A nanobody against a DUF3291 domain-containing protein

The nanobody covered a largely hydrophobic surface of helices and neighbouring strands, edged with charged residues, on a DUF3291 domain-containing protein from Candidatus Marsarchaeota group 2. Binding was never measured; every structure and effect described here was computed.

The target sequence: MVEKVVEVNGAARDEYFCVATFLPLRRWFDVIPFLLLTRRIERQLKRADGLLRYGLRTDFAKKSFWTISVWLNEGYMRGFVMGEPHSEAVRRFRSWSAPGAAFVEYRSKTGKMDWREAEALLKTPTFRYPRS

The starting nanobody: QVQLQESGGGLVQPGGSLRLSCAASGFTFSDYFLSWVRQAPGEGREWVSYINPDNGKLYYARSVKGRFTIARDNVKNTLYLLMDSLKSDDTAVYYCARAKIYGYLGGLEIHWGQGTQVTVSS

The predicted pose of the binder on its target:
Amino acid sequence: MVEKVVEVNGAARDEYFCVATFLPLRRWFDVIPFLLLTRRIERQLKRADGLLRYGLRTDFAKKSFWTISVWLNEGYMRGFVMGEPHSEAVRRFRSWSAPGAAFVEYRSKTGKMDWREAEALLKTPTFRYPRS
Amino acid sequence: QVQLQESGGGLVQPGGSLRLSCAASGFTFSDYFLSWVRQAPGEGREWVSYINPDNGKLYYARSVKGRFTIARDNVKNTLYLLMDSLKSDDTAVYYCARAKIYGYLGGLEIHWGQGTQVTVSS
Repeated sequence: MVEKVVEVNGAARDEYFCVATFLPLRRWFDVIPFLLLTRRIERQLKRADGLLRYGLRTDFAKKSFWTISVWLNEGYMRGFVMGEPHSEAVRRFRSWSAPGAAFVEYRSKTGKMDWREAEALLKTPTFRYPRS
Repeated sequence: QVQLQESGGGLVQPGGSLRLSCAASGFTFSDYFLSWVRQAPGEGREWVSYINPDNGKLYYARSVKGRFTIARDNVKNTLYLLMDSLKSDDTAVYYCARAKIYGYLGGLEIHWGQGTQVTVSS
């Protein structure tokens, strides 16, 4: 299990908008293109308005990836996902996913990166990929 | 079949005001995230404002907060952007957009309008 957290902006607030994701990959040969696309998105994230921090947690043995992103508010996250390369990336991530991908949006008073909290919240996700 | 048509752009002096409209058809207007996004010449797209369909909360980019107001009329299927205290930095093509957004990496479906030009010049 490998974890990475990147601080982007230090602004303090009384409430934060957070998004956590769990993405298991179907095939081993998709891991490299997944990681390459993830690096492109990281460059977009570092330029994103309203992003405070983000994290990536990886279990390579299971081809499984978790993310947390912490935003000043929901609008900044929605604006980010509508930009490139993120909008293109969403189609690719869906095609690589094994069953069980989950996505949760939540509010936090602390805005801290808490992987155990994120795992618990992902059990009642806001969204799962539809079955094809 | 989904159609979004912006109008209300034009030339205005700094400090002036404009109201943009986005007429929508071909979908259930109240079910989607609705937003304004702008693109200045030679630059990438910058989101401006959005309204959450579920709770009605309004959000603004830092650069326009306090000066711009987003509103919608579900009877007329129209999204508005009321722009006050305009600055030269606000010069851009303004697009309305309809989106379904399923979290950070989940899913994204975007339909864009054609855009309307706003020029703020002395």

Numbering runs sequentially along each chain, without an antibody scheme. At the start, the binder's CDR3 laid Y104 against target V19, T21, L45, F80 and H86, and L105 against target T21, F93 and F103. Its CDR2 residues Y50, N52 and Y59 all hydrogen-bonded to target E74.

Modeling suggested that, upon Y59N in CDR2, the binder lost affinity. The tyrosine had also rested on target N73, E74 and G75, at the start of a helix. Asparagine is shorter and has no ring to cover that patch, although the mutant could not be placed reliably enough to confirm this explanation. The starting design remained the template, the best so far and the basis for the next mutant.

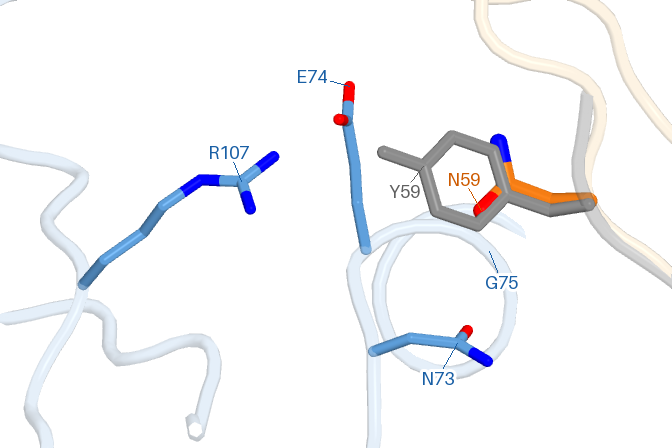
Y59N laid onto the template's pose near target N73, E74 and G75, with the old side chain gray, the new one orange and target residues blue. These views use one predicted model apiece and draw its polar contacts as dashes; a bond that most other predictions lack is treated as absent in the text.

Per the model, Y59K probably impaired recognition of the target. Lysine might have paired with target E74, but no dependable binding mode emerged. A complementary charge apparently could not replace the tyrosine's combination of flat packing surface and hydrogen bond.

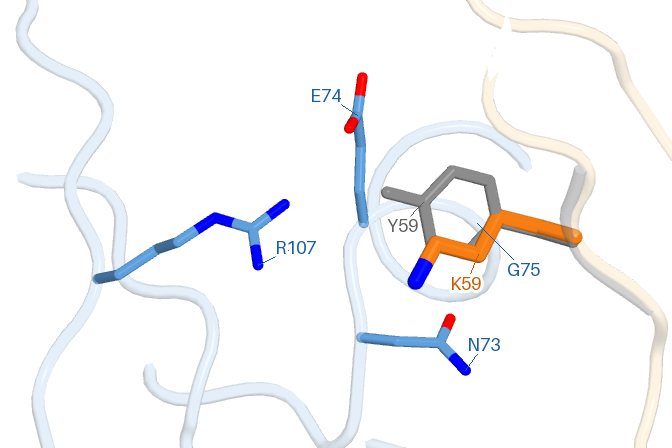
Y59K laid onto the template's pose near target N73, E74, G75 and R107.

Predicted affinity for F33Y in CDR1 with L105F and G107V in CDR3 was essentially unaltered. Binder Y33 added a hydrogen bond to its packing on target R78. F105 kept the backbone bond to target Y129 but exchanged the leucine's packing partners for L23, I41 and A89, while V107 only grazed target V90 and R94. Gains and losses may have cancelled, and the template stayed.

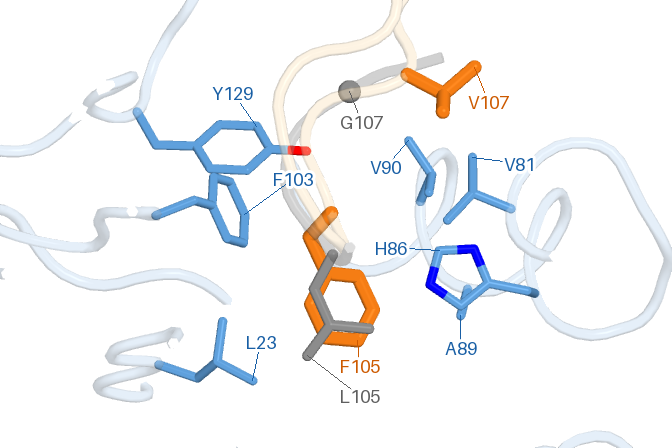
L105F and G107V among target L23, A89, V90 and Y129.

Against the template, Y50Q, Y59L and G107M were predicted to make a poorer binder. Both CDR2 tyrosines over target E74 and G75 were removed, and a long side chain replaced a glycine near target V90. With the mutant's placement uncertain, no single change could be blamed.

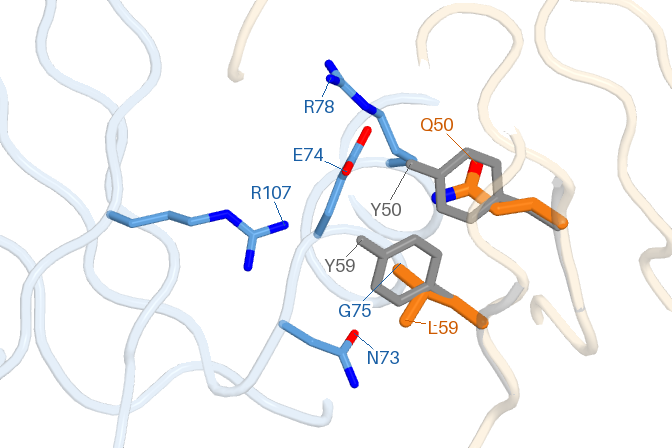
Y50Q and Y59L laid onto the template's pose near target E74, G75 and R78.

Modeling suggested that the binder gained affinity upon G106A in CDR3. The glycine had only brushed target V90, F103, F127 and Y129, whereas alanine packed against the aromatic members of that group. Its methyl probably filled a small hydrophobic gap and may have steadied the loop, since binder I101, Y102 and L105 gained contacts with target F103, V81 and L23, respectively. This mutant became the template.

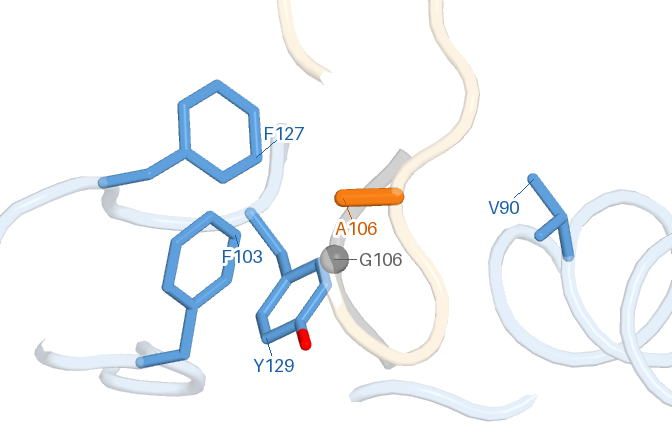
G106A beside target V90, F103, F127 and Y129.

Per the model, the CDR3 changes Y102P, G103H and G107V probably impaired recognition. The local contacts did not explain it: P102 kept the tyrosine's hold on target R78, V81 and M82, H103 engaged target F103 and E105, and V107 reached target R94. The binder shifted, however, and the cost may have lain elsewhere, as its Y50 traded target E74 for the G75 backbone and its I101 left target F103.

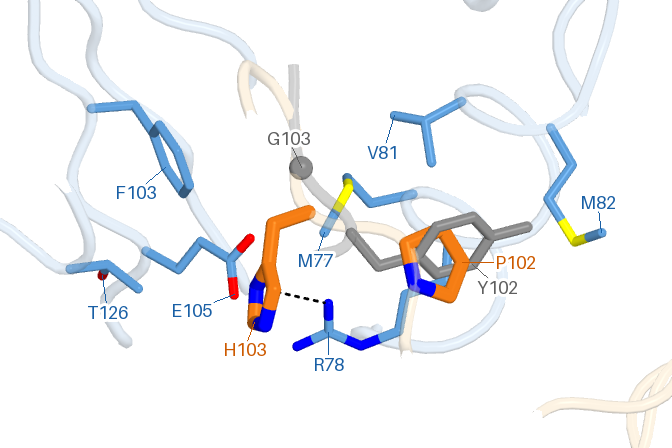
Y102P and G103H near target R78, V81, M82, F103 and E105.

Predicted affinity for Y59S was severely compromised. Serine keeps a hydroxyl but has neither the reach nor the ring that tyrosine used on target N73, E74 and G75. No trustworthy pose was found, but together with asparagine and lysine, this result suggested that the large aromatic side chain mattered.

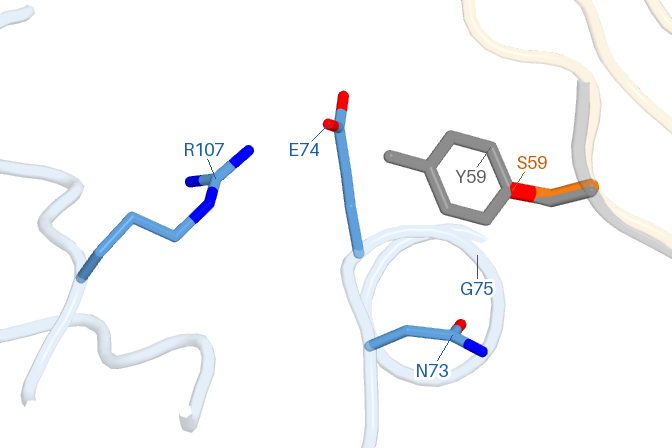
Y59S laid onto the template's pose near target N73, E74 and G75.

Against the template, F33Y, A99F and G103H were predicted to make a better binder. In CDR3, A99 had made no steady contact, whereas F99 lay on target M82, as did Y33, whose predecessor had packed on R78. Aromatic rings suit methionine's flexible, polarizable side chain. H103, replacing a loosely touching glycine, packed on target F103 and E105 and hydrogen-bonded to the V104 backbone. The pose shifted, bringing framework R45 onto target E84 and taking binder Y50 off target E74. The credit could not be divided, and all three changes entered the template.

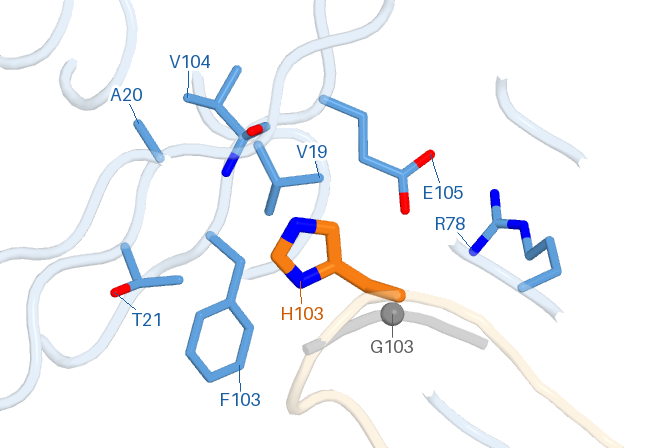
G103H beside target F103, V104 and E105.

Modeling suggested that, upon Y102P, L105F and G107V, the binder gained affinity. In this template Y102 had barely reached target E105, whereas P102 sat on target R78 and V81 with a backbone hydrogen bond to R78. L105 had touched target L23 and H86; the larger F105 spread over T21, L23, F93 and F103 and made a backbone bond to Y129. V107 covered target V90, R91 and R94, where glycine had offered little. All three were carried forward. Each had appeared in a mutant that brought no gain, so their value seemed to depend on the surrounding residues and pose.

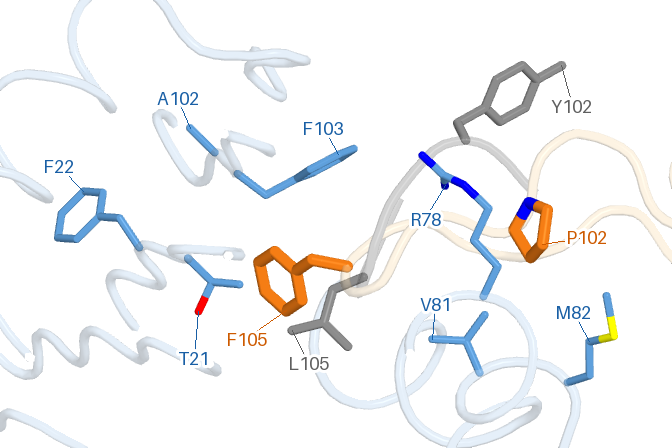
L105F and Y102P near target T21, R78, V81 and F103.

Per the model, Y50Q, H103V and V107S probably impaired recognition severely. Binder Y50 had covered target G75, G79 and M82, H103 had hydrogen-bonded to target E105, and V107 had leaned on the helix bearing target V90. Valine cannot make that side-chain bond, and glutamine and serine offer less nonpolar surface, but without a reliable pose these remained inferences.

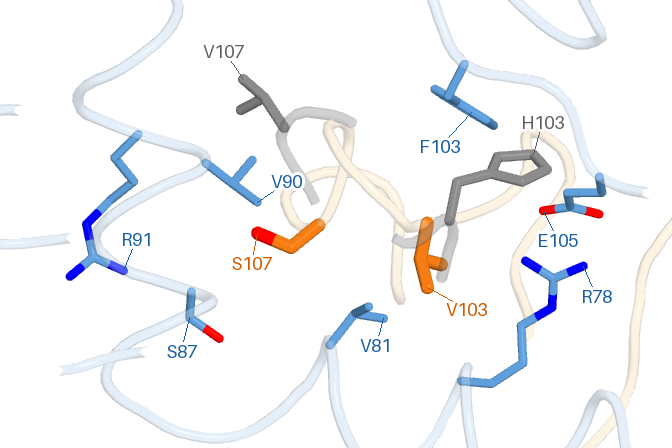
H103V and V107S near target V90, R91, F103 and E105.

Predicted affinity for F99V, H103L and I110K, all in CDR3, was heavily compromised. V99 hardly reached target M82, where the ring had packed, and L103 kept target F103 but lost the bond to E105. K110 made new hydrogen bonds to target S87 and the M82 backbone, which apparently did not compensate. As the binder moved, its Y33 lost packing on target R78 and its R45 on target E84.

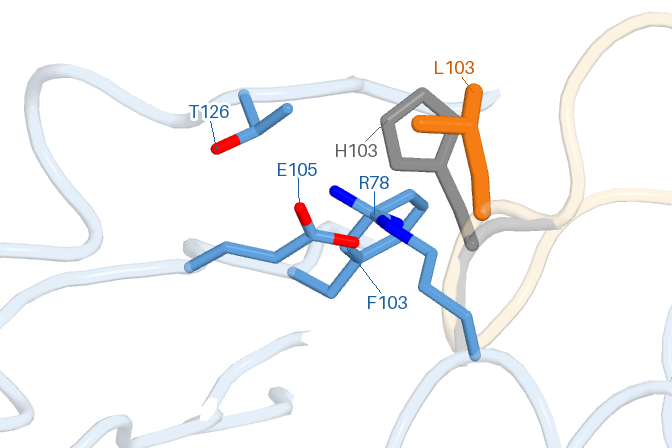
H103L beside target R78, F103, E105 and T126.

Against the template, Y33Q alone was predicted to make a far poorer binder. The tyrosine had spanned target R78 and M82, while glutamine merely skimmed R78. Binder Y50 regained target E74, but R45 lost bonds to target E84. The CDR1 ring therefore seemed to support the newer arrangement of the interface in a way a flexible amide could not.

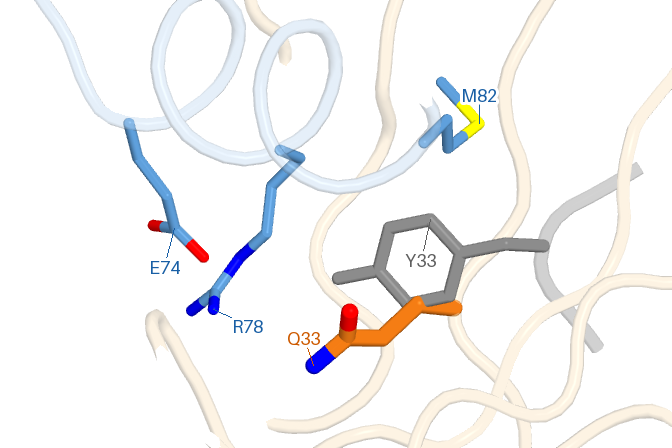
Y33Q near target E74, R78 and M82.

Modeling suggested that the binder lost much of its affinity upon P102D, F105M and A106G. D102 gave up the proline's contacts with target R78 and V81, despite a charge that might have suited the arginine. M105 left the hydrophobic patch around target L23 and F93, and G106 no longer packed on target F103. The pose shifted, plausibly because CDR3 had lost both rigidity and nonpolar bulk.

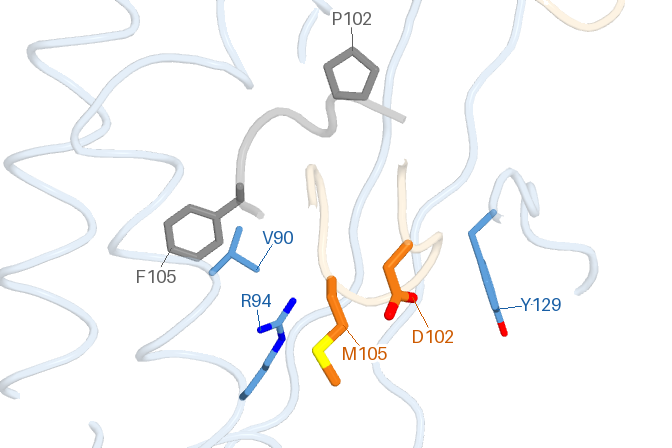
F105M and P102D near target V90, R94 and Y129, with the old binder laid onto the new pose.

Per the model, H103T, V107I and L108F probably weakened recognition greatly. The original residues had contacted target F103 and E105, the helix around V90, and S87, respectively. Threonine may have been too short, or isoleucine and phenylalanine too bulky against the helix, but the complex was too uncertain to tell.

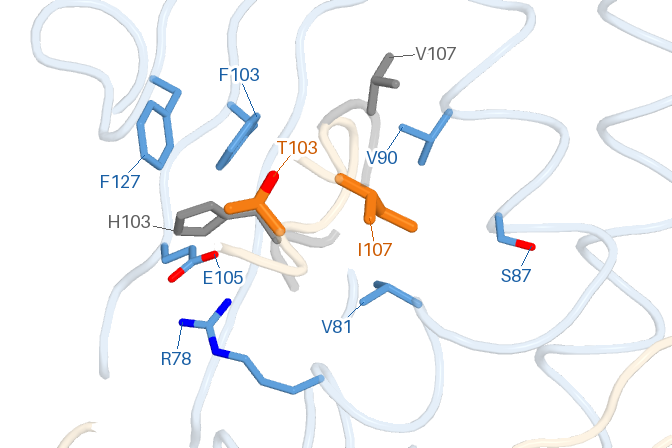
H103T and V107I near target S87, V90, F103 and E105.

Predicted affinity for Y50N, H103Y and Y104Q fell steeply. Binder Y104 had nestled among target V19, T21, M77, F80, V81 and H86, a mostly nonpolar site that probably suits glutamine poorly. In the shifted pose, Q104 and Y103 made only glancing contact around target F127, and N50 scarcely met the helix its tyrosine had covered. The template was kept.

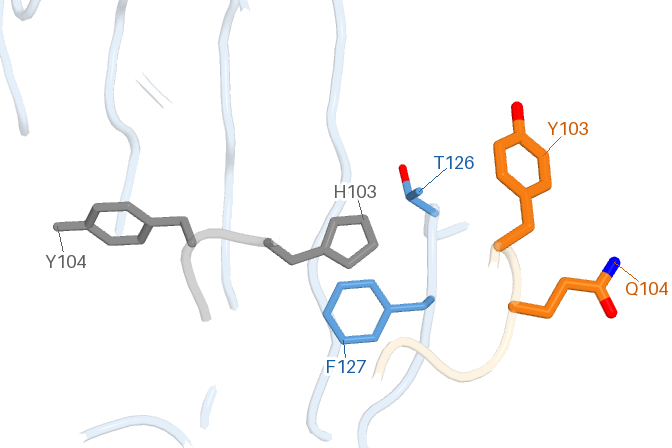
Y104Q and H103Y near target T126 and F127, with the old binder laid onto the new pose.

The best design thus carried F33Y, A99F, Y102P, G103H, L105F, G106A and G107V. It was predicted to bind far better than the start, with moderate confidence in its interface.

Its sequence: QVQLQESGGGLVQPGGSLRLSCAASGFTFSDYYLSWVRQAPGEGREWVSYINPDNGKLYYARSVKGRFTIARDNVKNTLYLLMDSLKSDDTAVYYCARFKIPHYFAVLEIHWGQGTQVTVSS

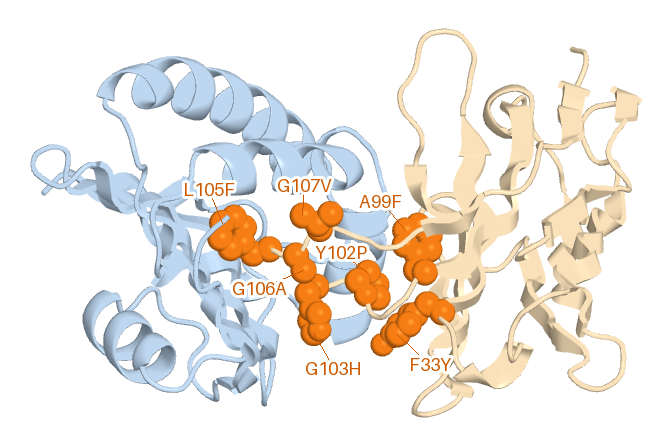
The final complex, with the target pale blue, the binder pale orange and the side chains changed from the start as orange spheres.

The predictions favored a CDR3 that filled the hydrophobic surface between the target's helices and strands: aromatic rings at binder 104 and 105, alanine at 106 against target F103, and valine at 107 against target V90. They also favored proline at binder 102 on target R78 and V81, and histidine at 103, which could both pack and hydrogen-bond to target E105. Among the gains, only G106A was isolated; the others came in groups.

Along the target helix from G75 to M82, the preference was for aromatic side chains at binder 33, 50, 59 and 99, with framework R45 meeting target E84 just beyond. The model argued most directly against replacing the tyrosines at 33 and 59 with nonaromatic polar residues. It also disfavored combinations that stripped rings from CDR3 or made it more flexible, even when new hydrogen bonds appeared elsewhere.